# Mutating an antibody Fv against a DUF1508 protein

The target was a DUF1508 domain-containing protein from Gammaproteobacteria.

Target sequence: MKVIDSKNWAWYLFEHEGSLYLDANCNMSAFGYTYMIKLNEVEQQQYKSGGRDYLNKLAHDIHYSVPIAKGTTSIYKDRGVSKDLSALATEAVKTWREGTNFS

Starting Fv, numbered sequentially along each chain: VH: EVQLVQSGAEVKKPGASVKVSCKASGYTFTSYDIHWVRQAPGQGLEWIGGIVPVVSIGYYRRKFQGRVTMTADTSTSTVYMELSSLRSEDTAVYYCARDPGDDYITPGAFAYWGQGTLVTVSS VL: DVQVTQSPSSLSASVGDRVTITCRSSQSLEDAEYDIEVSWYLHKPGKAPQLLIYDDSNRASGVPDRFSGSGSGTDFTLTISSLQPEDFATYYCLQLDESGLTFGQGTKVEIK

Structure prediction before any mutation:
Amino acid sequence: MKVIDSKNWAWYLFEHEGSLYLDANCNMSAFGYTYMIKLNEVEQQQYKSGGRDYLNKLAHDIHYSVPIAKGTTSIYKDRGVSKDLSALATEAVKTWREGTNFS
Amino acid sequence: EVQLVQSGAEVKKPGASVKVSCKASGYTFTSYDIHWVRQAPGQGLEWIGGIVPVVSIGYYRRKFQGRVTMTADTSTSTVYMELSSLRSEDTAVYYCARDPGDDYITPGAFAYWGQGTLVTVSS
Amino acid sequence: DVQVTQSPSSLSASVGDRVTITCRSSQSLEDAEYDIEVSWYLHKPGKAPQLLIYDDSNRASGVPDRFSGSGSGTDFTLTISSLQPEDFATYYCLQLDESGLTFGQGTKVEIK
């Protein structure tokens, strides 16, 4: 899994095995949670046309729909990735930051 | 125009609880977190926590964990902060402030504040 | 616990003076998921805090251009290029970091 792009305190975008994953920072990560989804075909096409502006909107929509809440009406509620993929994402961010912070 | 209007001053005894309200208007209430900040006499500003209004889920600084509860009522666009087991050190002006959610600005840039609520804890 | 230290804690200055206030985080940047971000506030007794600077260096709407913010890593600075009578107040940085939101202890700017 590797970091493709990021927006500070908002999201990370990953590539893993030919697929794109967006990890949204919900409630300022340090006080809440992050929620990662695999982009479906529509979302990938929207990213292709809208770029980072689309990812900003998608991360916001995930955050304010609150997919982890009991009784949530979030359309993202069953789209959270496995703990194993989240762990790969954590390691990818660590590696990427070490590579960029010494330039 | 964005407005945050807080409830009036409170006087409490040690060991009691206080509940302060913050009524929001001029924006989509469920699209922005509300945060609470206090200032004790002669002291600096102190962040207490925030709340996700659509689900009424609060997140709190560790110091306040177990003593503070934040709730939201979307039908009235109002956030509440309740602080229990009050001590004299909890005497402060309490502010609500809006997070910049929809603006895609980094969290913690508070452009909109309530007027403040004085809570006095005295024996 | 992350500590956020402002320097100086207080200062005396005259109208027209240049003022520099610093904000320093005790947080380690090793293993950090995100970069530290700061906002700066002006606070006068009896009033709500006023946002001056967000995302380290951006002026909030309606804030005069004599206010500027800079810095990165763990060290951040607010500069007032030419003090005006309305600028005598207490200034706070607010740090967004892996521990959440932490105010500096404040810097009181007083008339000399």

Nothing here was measured: all structures and effects on binding were computed predictions.

## Design 1: VL Y34->F, D35->P and D97->T

Introduced into the starting Fv, the first parent, VL Y34->F, D35->P and D97->T produced a large loss in predicted binding. No reliable pose emerged. VL Y34 had rested against target N8, W9, Y12 and N25, while VL D97 only grazed W9. VL D35 had made backbone hydrogen bonds to target N8 and W9 and a salt bridge with R97. Proline lacks both charge and a backbone NH, making it a plausible but unproven culprit.

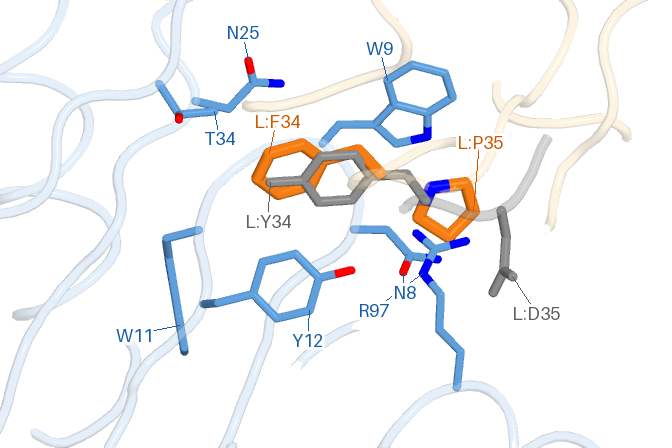
VL Y34->F and D35->P, with old side chains gray, new ones orange and target residues, including N8, W9 and R97, blue. Throughout, dashed lines are the polar contacts of just the one model drawn; only those that persist from model to model count as bonds in the text.

## Design 2: VH D33->A

The VH D33->A variant looked like a far worse binder than the parent in the prediction, and could not be placed with confidence. The aspartate had only brushed target N27, H63 and Y64, so its contacts did not explain the loss.

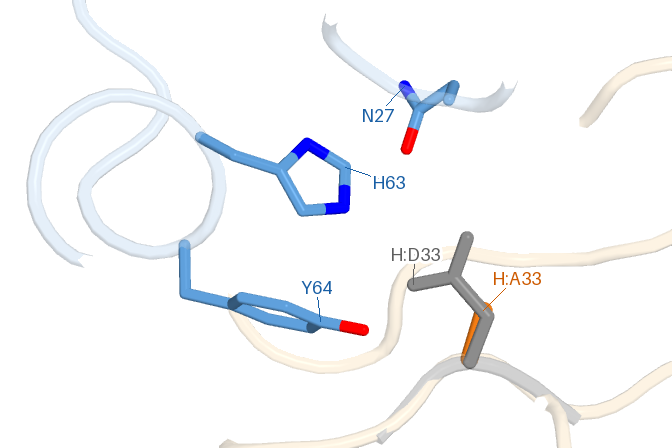
VH D33->A overlaid on the parent's pose, near target N27, H63 and Y64.

## Design 3: VH Y32->W, Y59->L and D102->T; VL L96->W

Carrying VH Y32->W, Y59->L and D102->T with VL L96->W, the Fv was predicted to bind far more weakly than the parent. Its position became uncertain. VH Y59 had covered target N27, M28 and F31, VH D102 had hydrogen-bonded to target H60, and VL L96 had met target W9 and M28. Either lost contacts or crowding by the tryptophans could have been responsible.

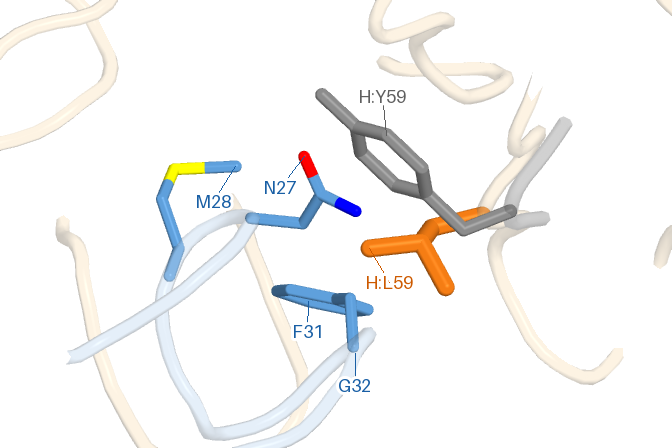
VH Y59->L overlaid on the parent's pose, near target N27, M28 and F31.

## Design 4: VH Y59->E and G101->Y; VL S99->D

Consider VH Y59->E and G101->Y with VL S99->D. They hurt predicted binding badly, leaving no dependable pose. Both new carboxylates replaced residues near hydrophobic target F31, where charge may have been unwelcome. Tyrosine at VH 101 also added bulk near target H60 and Y64.

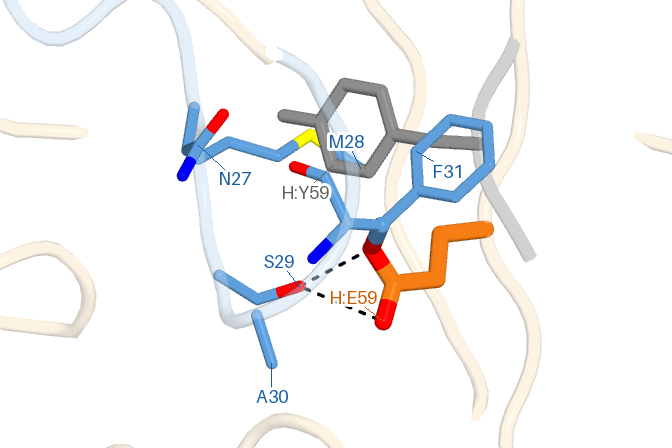
VH Y59->E beside target N27, M28 and F31.

## Design 5: VL E33->V

Introduced into the parent, VL E33->V produced essentially no change in predicted binding and was not kept. Both residues hydrogen-bonded to target Y12 and R97 through the backbone, suggesting that the glutamate side chain had contributed little.

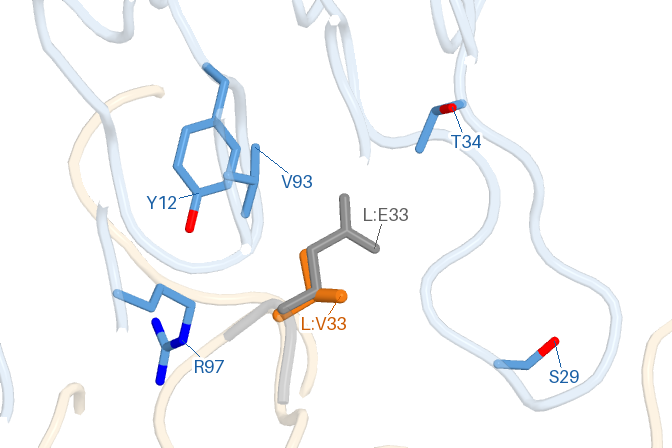
VL E33->V beside target Y12, V93 and R97.

## Design 6: VH V52->S; VL D31->E, Y34->R and L96->Y

The variant with VH V52->S and VL D31->E, Y34->R and L96->Y looked like a worse binder than the parent when modelled. Its placement was unresolved. VH V52 and VL D31 had made only marginal contact, whereas VL Y34 and L96 had both packed against target W9. Disturbing that packing was one possible cause. The starting Fv remained the parent.

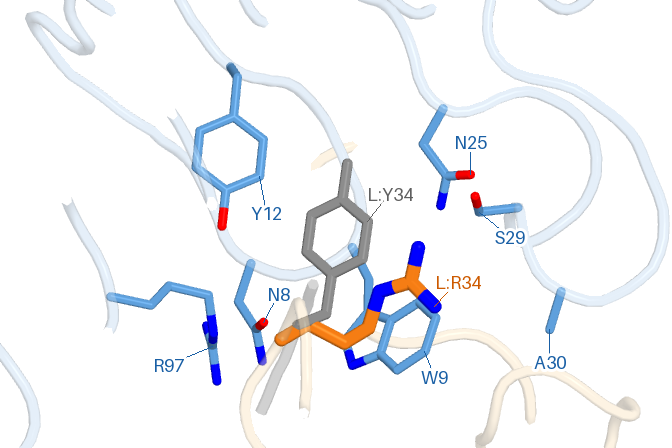
VL Y34->R overlaid on the parent's pose, near target N8, W9, Y12 and N25.

## Design 7: VL E33->W

Carrying VL E33->W, the Fv was predicted to be a stronger binder than the parent. The backbone hydrogen bonds to target Y12 and R97 persisted, and the indole now lay across target strand residues Y12 and F14 and helix residues A89, T90 and V93. The broad ring apparently covered a largely hydrophobic patch that neither glutamate nor valine had exploited. This design became the parent.

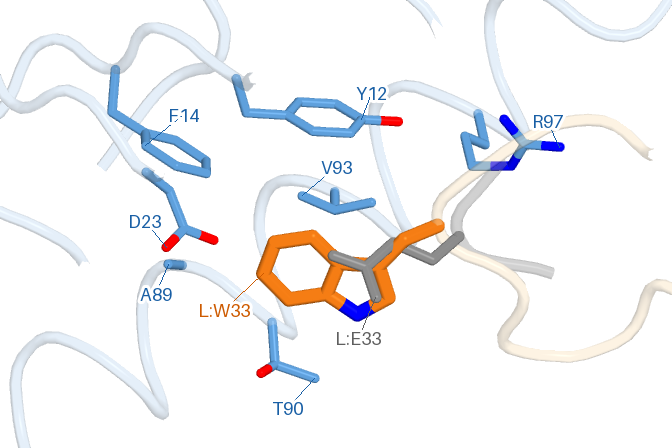
VL E33->W beside target Y12, F14, A89, T90 and V93.

## Design 8: VH V52->L; VL D97->G and E98->Y

Let's turn to VH V52->L with VL D97->G and E98->Y. Together they helped predicted binding, and all were carried forward. VH V52 had skimmed target V66, whereas the longer leucine packed against Y64. VL 98 traded a backbone hydrogen bond with target A30 for packing against W9, while VL 97 stayed peripheral. Added contact with aromatic side chains plausibly helped, although no mutation was tested alone.

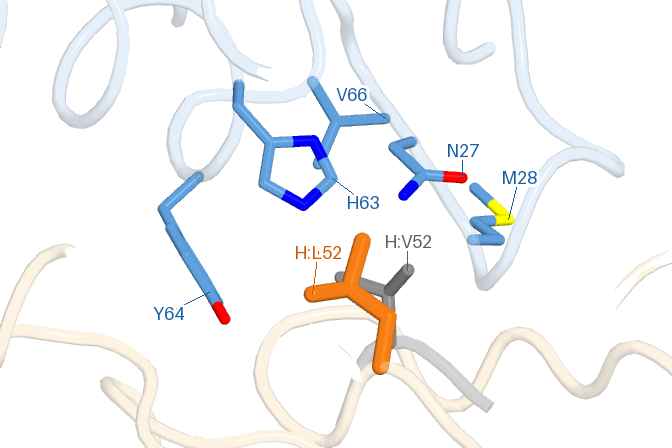
VH V52->L beside target M28, Y64 and V66.

## Design 9: VL Y34->E

Introduced into the new parent, VL Y34->E produced a large loss in expected binding, with no trustworthy pose. This design isolated the tyrosine that lay against target N8, W9, Y12 and N25. A charged glutamate was presumably a poor substitute for a ring on that partly aromatic surface.

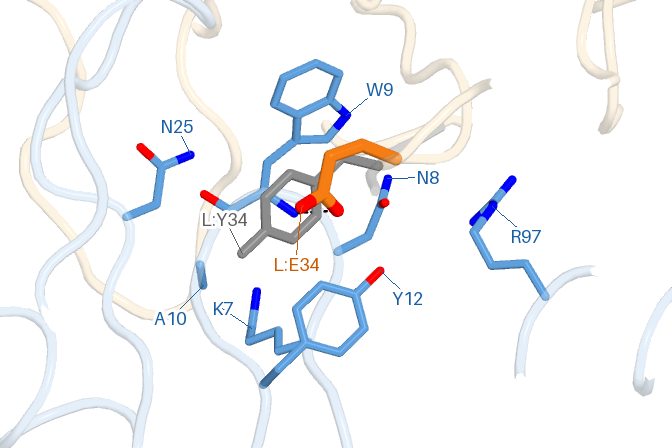
VL Y34->E beside target N8, W9, Y12 and N25.

## Design 10: VH Y32->I, I57->T and P107->Y; VL E37->Y

The variant with VH Y32->I, I57->T and P107->Y plus VL E37->Y looked far worse than the parent in predicted binding. VH Y107 gained packing against target M28, but VL 37 lost its hydrogen bond to target N8, and VH 32 and 57 lost their faint contacts. Elsewhere, VH D33 lost a hydrogen bond to target Y64, and VH W47 and Y59 left target F31. The bulkier residues may have shifted the whole fit.

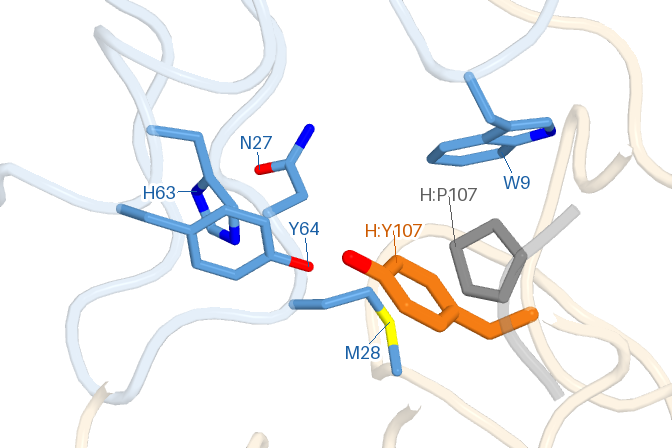
VH P107->Y beside target W9, N27 and M28.

## Design 11: VH Y32->K and V55->W; VL A32->Q

Carrying VH Y32->K and V55->W with VL A32->Q, the Fv was expected to bind more weakly than the parent. Local contacts offered little explanation: VH 55 still met target V66, VL 32 kept its backbone bond to target R97, and VH 32 remained marginal. Farther away, hydrogen bonds from VH D102 to target H60 and VH Y104 to target K7 disappeared, as did the packing of VL Y98 against target W9.

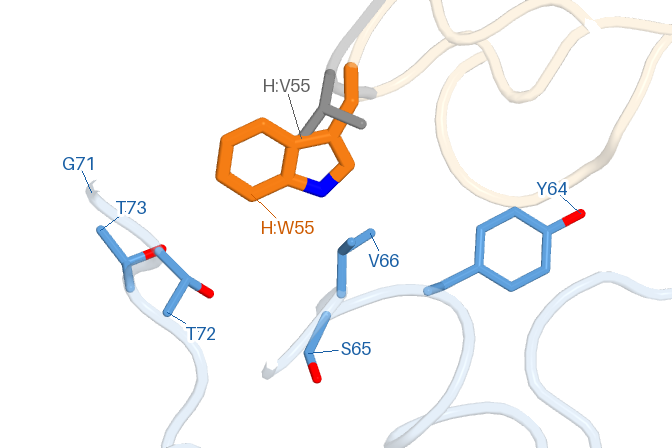
VH V55->W beside target Y64, S65 and V66.

## Design 12: VH L52->V; VL W33->F and Y98->D

Now take VH L52->V with VL W33->F and Y98->D. They hurt predicted binding. The smaller ring at VL 33 still covered target Y12 and V93, but lost F14, A89, T90 and the backbone bond to R97. VH V52 and VL D98 only grazed target Y64 and W9, respectively. VH D33 gained a backbone bond to target Y64, while VH W47 and Y59 left target F31. Reduced packing at several sites probably outweighed that gain.

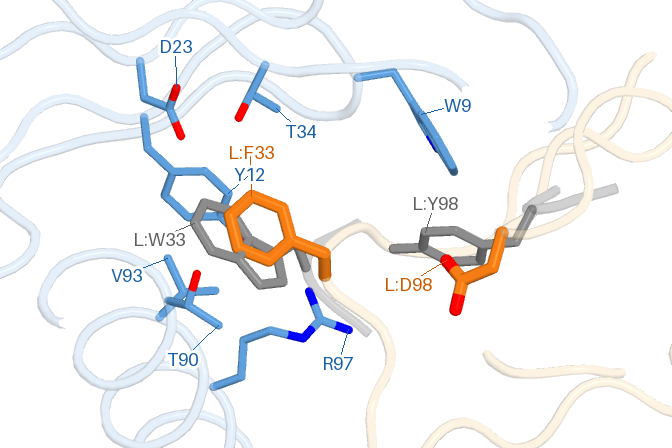
VL W33->F and Y98->D beside target W9, Y12 and V93.

## Design 13: VH Y32->H and L52->V; VL W33->V and G97->T

Introduced into the parent, VH Y32->H and L52->V with VL W33->V and G97->T produced a large loss in computed binding. VL V33 kept its backbone bonds but packed against target Y12 alone, and VH V52 no longer reached target Y64. VH D102 and Y104 also lost their hold on target H60. Valine had matched glutamate at VL 33, but apparently could not stand in for tryptophan, though the other mutations may have contributed. Design 8 remained the parent.

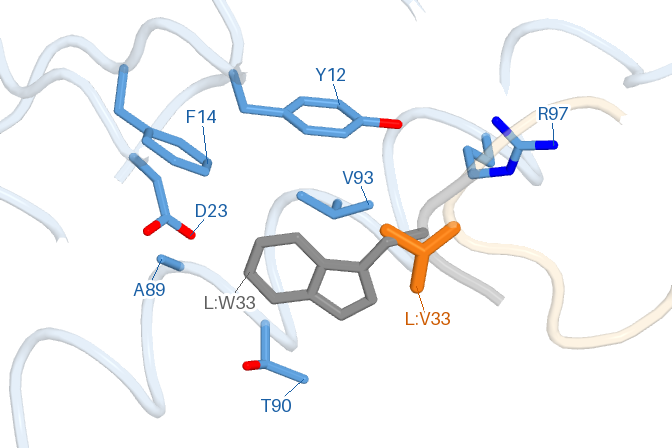
VL W33->V beside target Y12, F14 and V93.

## Design 14: VH V54->A, P100->V and Y104->L; VL D56->N

The variant with VH V54->A, P100->V and Y104->L plus VL D56->N looked like a better binder in the prediction, and replaced the parent. VH L104 retained packing against target K57 and H60, gave up N56, and made a backbone hydrogen bond to H60 instead of K7. VH V100 newly brushed target H60 and Y64, VH A54 stayed marginal, and VL N56 made no lasting contact.

Nearby, VH S31 gained a backbone bond to target H60, VH L52 added packing against target V66, and VH D33 exchanged a hydrogen bond for packing at target Y64. VH D102 and VL E37 lost their hydrogen bonds to target H60 and N8, respectively. The benefit may have come from resettling along the target helix, and could not be assigned to one mutation.

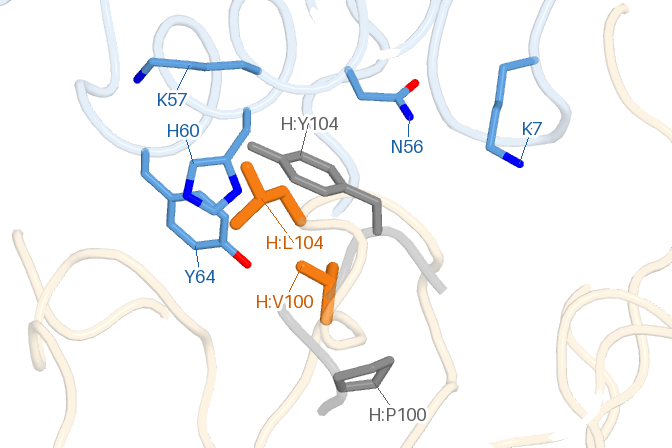
VH Y104->L and P100->V beside target K57, H60 and Y64.

## Design 15: VH L52->Y; VL Y34->V and I36->H

Carrying VH L52->Y with VL Y34->V and I36->H, the Fv was modelled as a much weaker binder than the parent. VL V34 kept target W9 and gained a backbone bond to R97, but no longer covered N8, Y12 or N25. VH Y52 hydrogen-bonded to the backbone of target H63 while giving up M28 and V66. VL 36 stayed peripheral, and VH Y59 lost target M28 and F31. The new bonds seemingly failed to repay the lost packing.

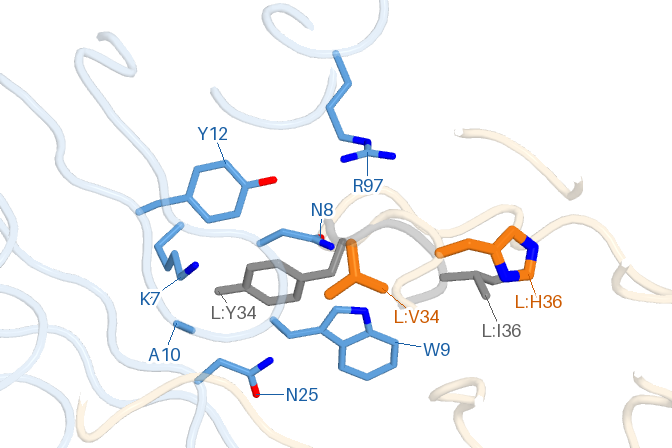
VL Y34->V and I36->H beside target N8, W9, Y12 and N25.

## Design 16: VH Y59->I

Let's talk about VH Y59->I. It hurt predicted binding and was not kept. Tyrosine had spanned target M28, S29 and F31, whereas isoleucine reached only M28. VH W47, L52 and I105 also lost packing against target S29, V66 and N56, respectively. Hydrophobicity alone seemed insufficient without the ring's reach.

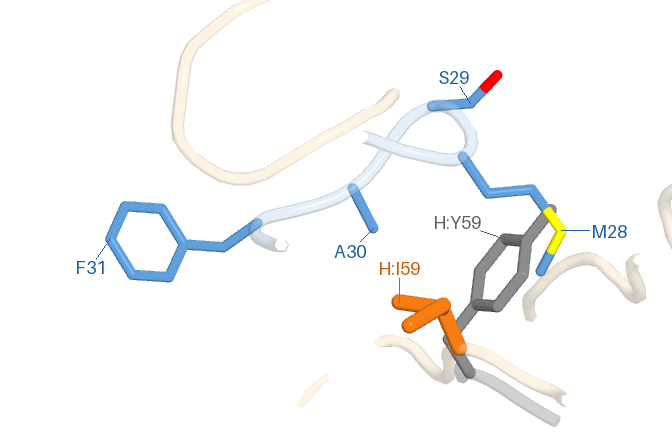
VH Y59->I beside target M28, S29 and F31.

## The final design

Design 14 was the best overall, predicted to bind far better than the starting Fv, although its interface was modelled with only moderate confidence. It carried VH V52->L, V54->A, P100->V and Y104->L, with VL E33->W, D56->N, D97->G and E98->Y.

Final sequence: VH: EVQLVQSGAEVKKPGASVKVSCKASGYTFTSYDIHWVRQAPGQGLEWIGGILPAVSIGYYRRKFQGRVTMTADTSTSTVYMELSSLRSEDTAVYYCARDVGDDLITPGAFAYWGQGTLVTVSS VL: DVQVTQSPSSLSASVGDRVTITCRSSQSLEDAWYDIEVSWYLHKPGKAPQLLIYDNSNRASGVPDRFSGSGSGTDFTLTISSLQPEDFATYYCLQLGYSGLTFGQGTKVEIK

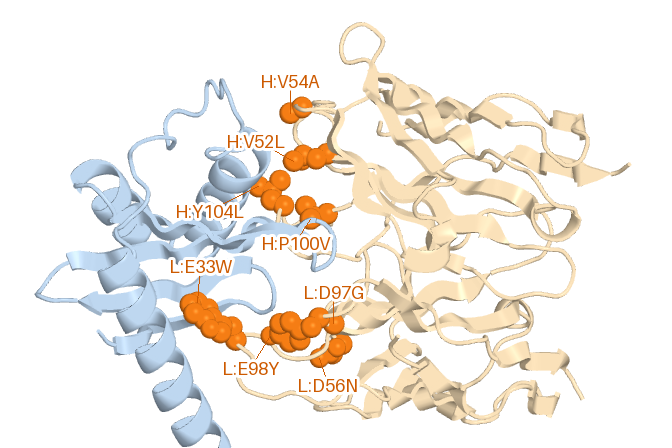
The final complex, with the target pale blue, the Fv pale orange and the mutated side chains as orange spheres.

## What the predictions favored

In VL, the predictions favored tryptophan at 33 to span target Y12, F14 and the neighboring helix, and tyrosine at 34 against target N8, W9, Y12 and N25. Single mutations supported both. VL D35 supplied backbone bonds and an acidic partner for target R97, VL D55 paired with target K7, and VL L96 and Y98 offered nonpolar surface to target W9, though none of these was tested alone.

In VH, they favored tyrosine at 59 across target M28 to F31, and aspartate at 33 near target Y64. Leucines at VH 52 and 104, facing target Y64 and H60 respectively, were favored as parts of combinations.

The changes to avoid were shrinking the aromatic residues at VL 33, VL 34 and VH 59, or replacing them with charged ones. The predictions also argued against assuming that a lightly contacting residue, such as the original VH D33, was dispensable.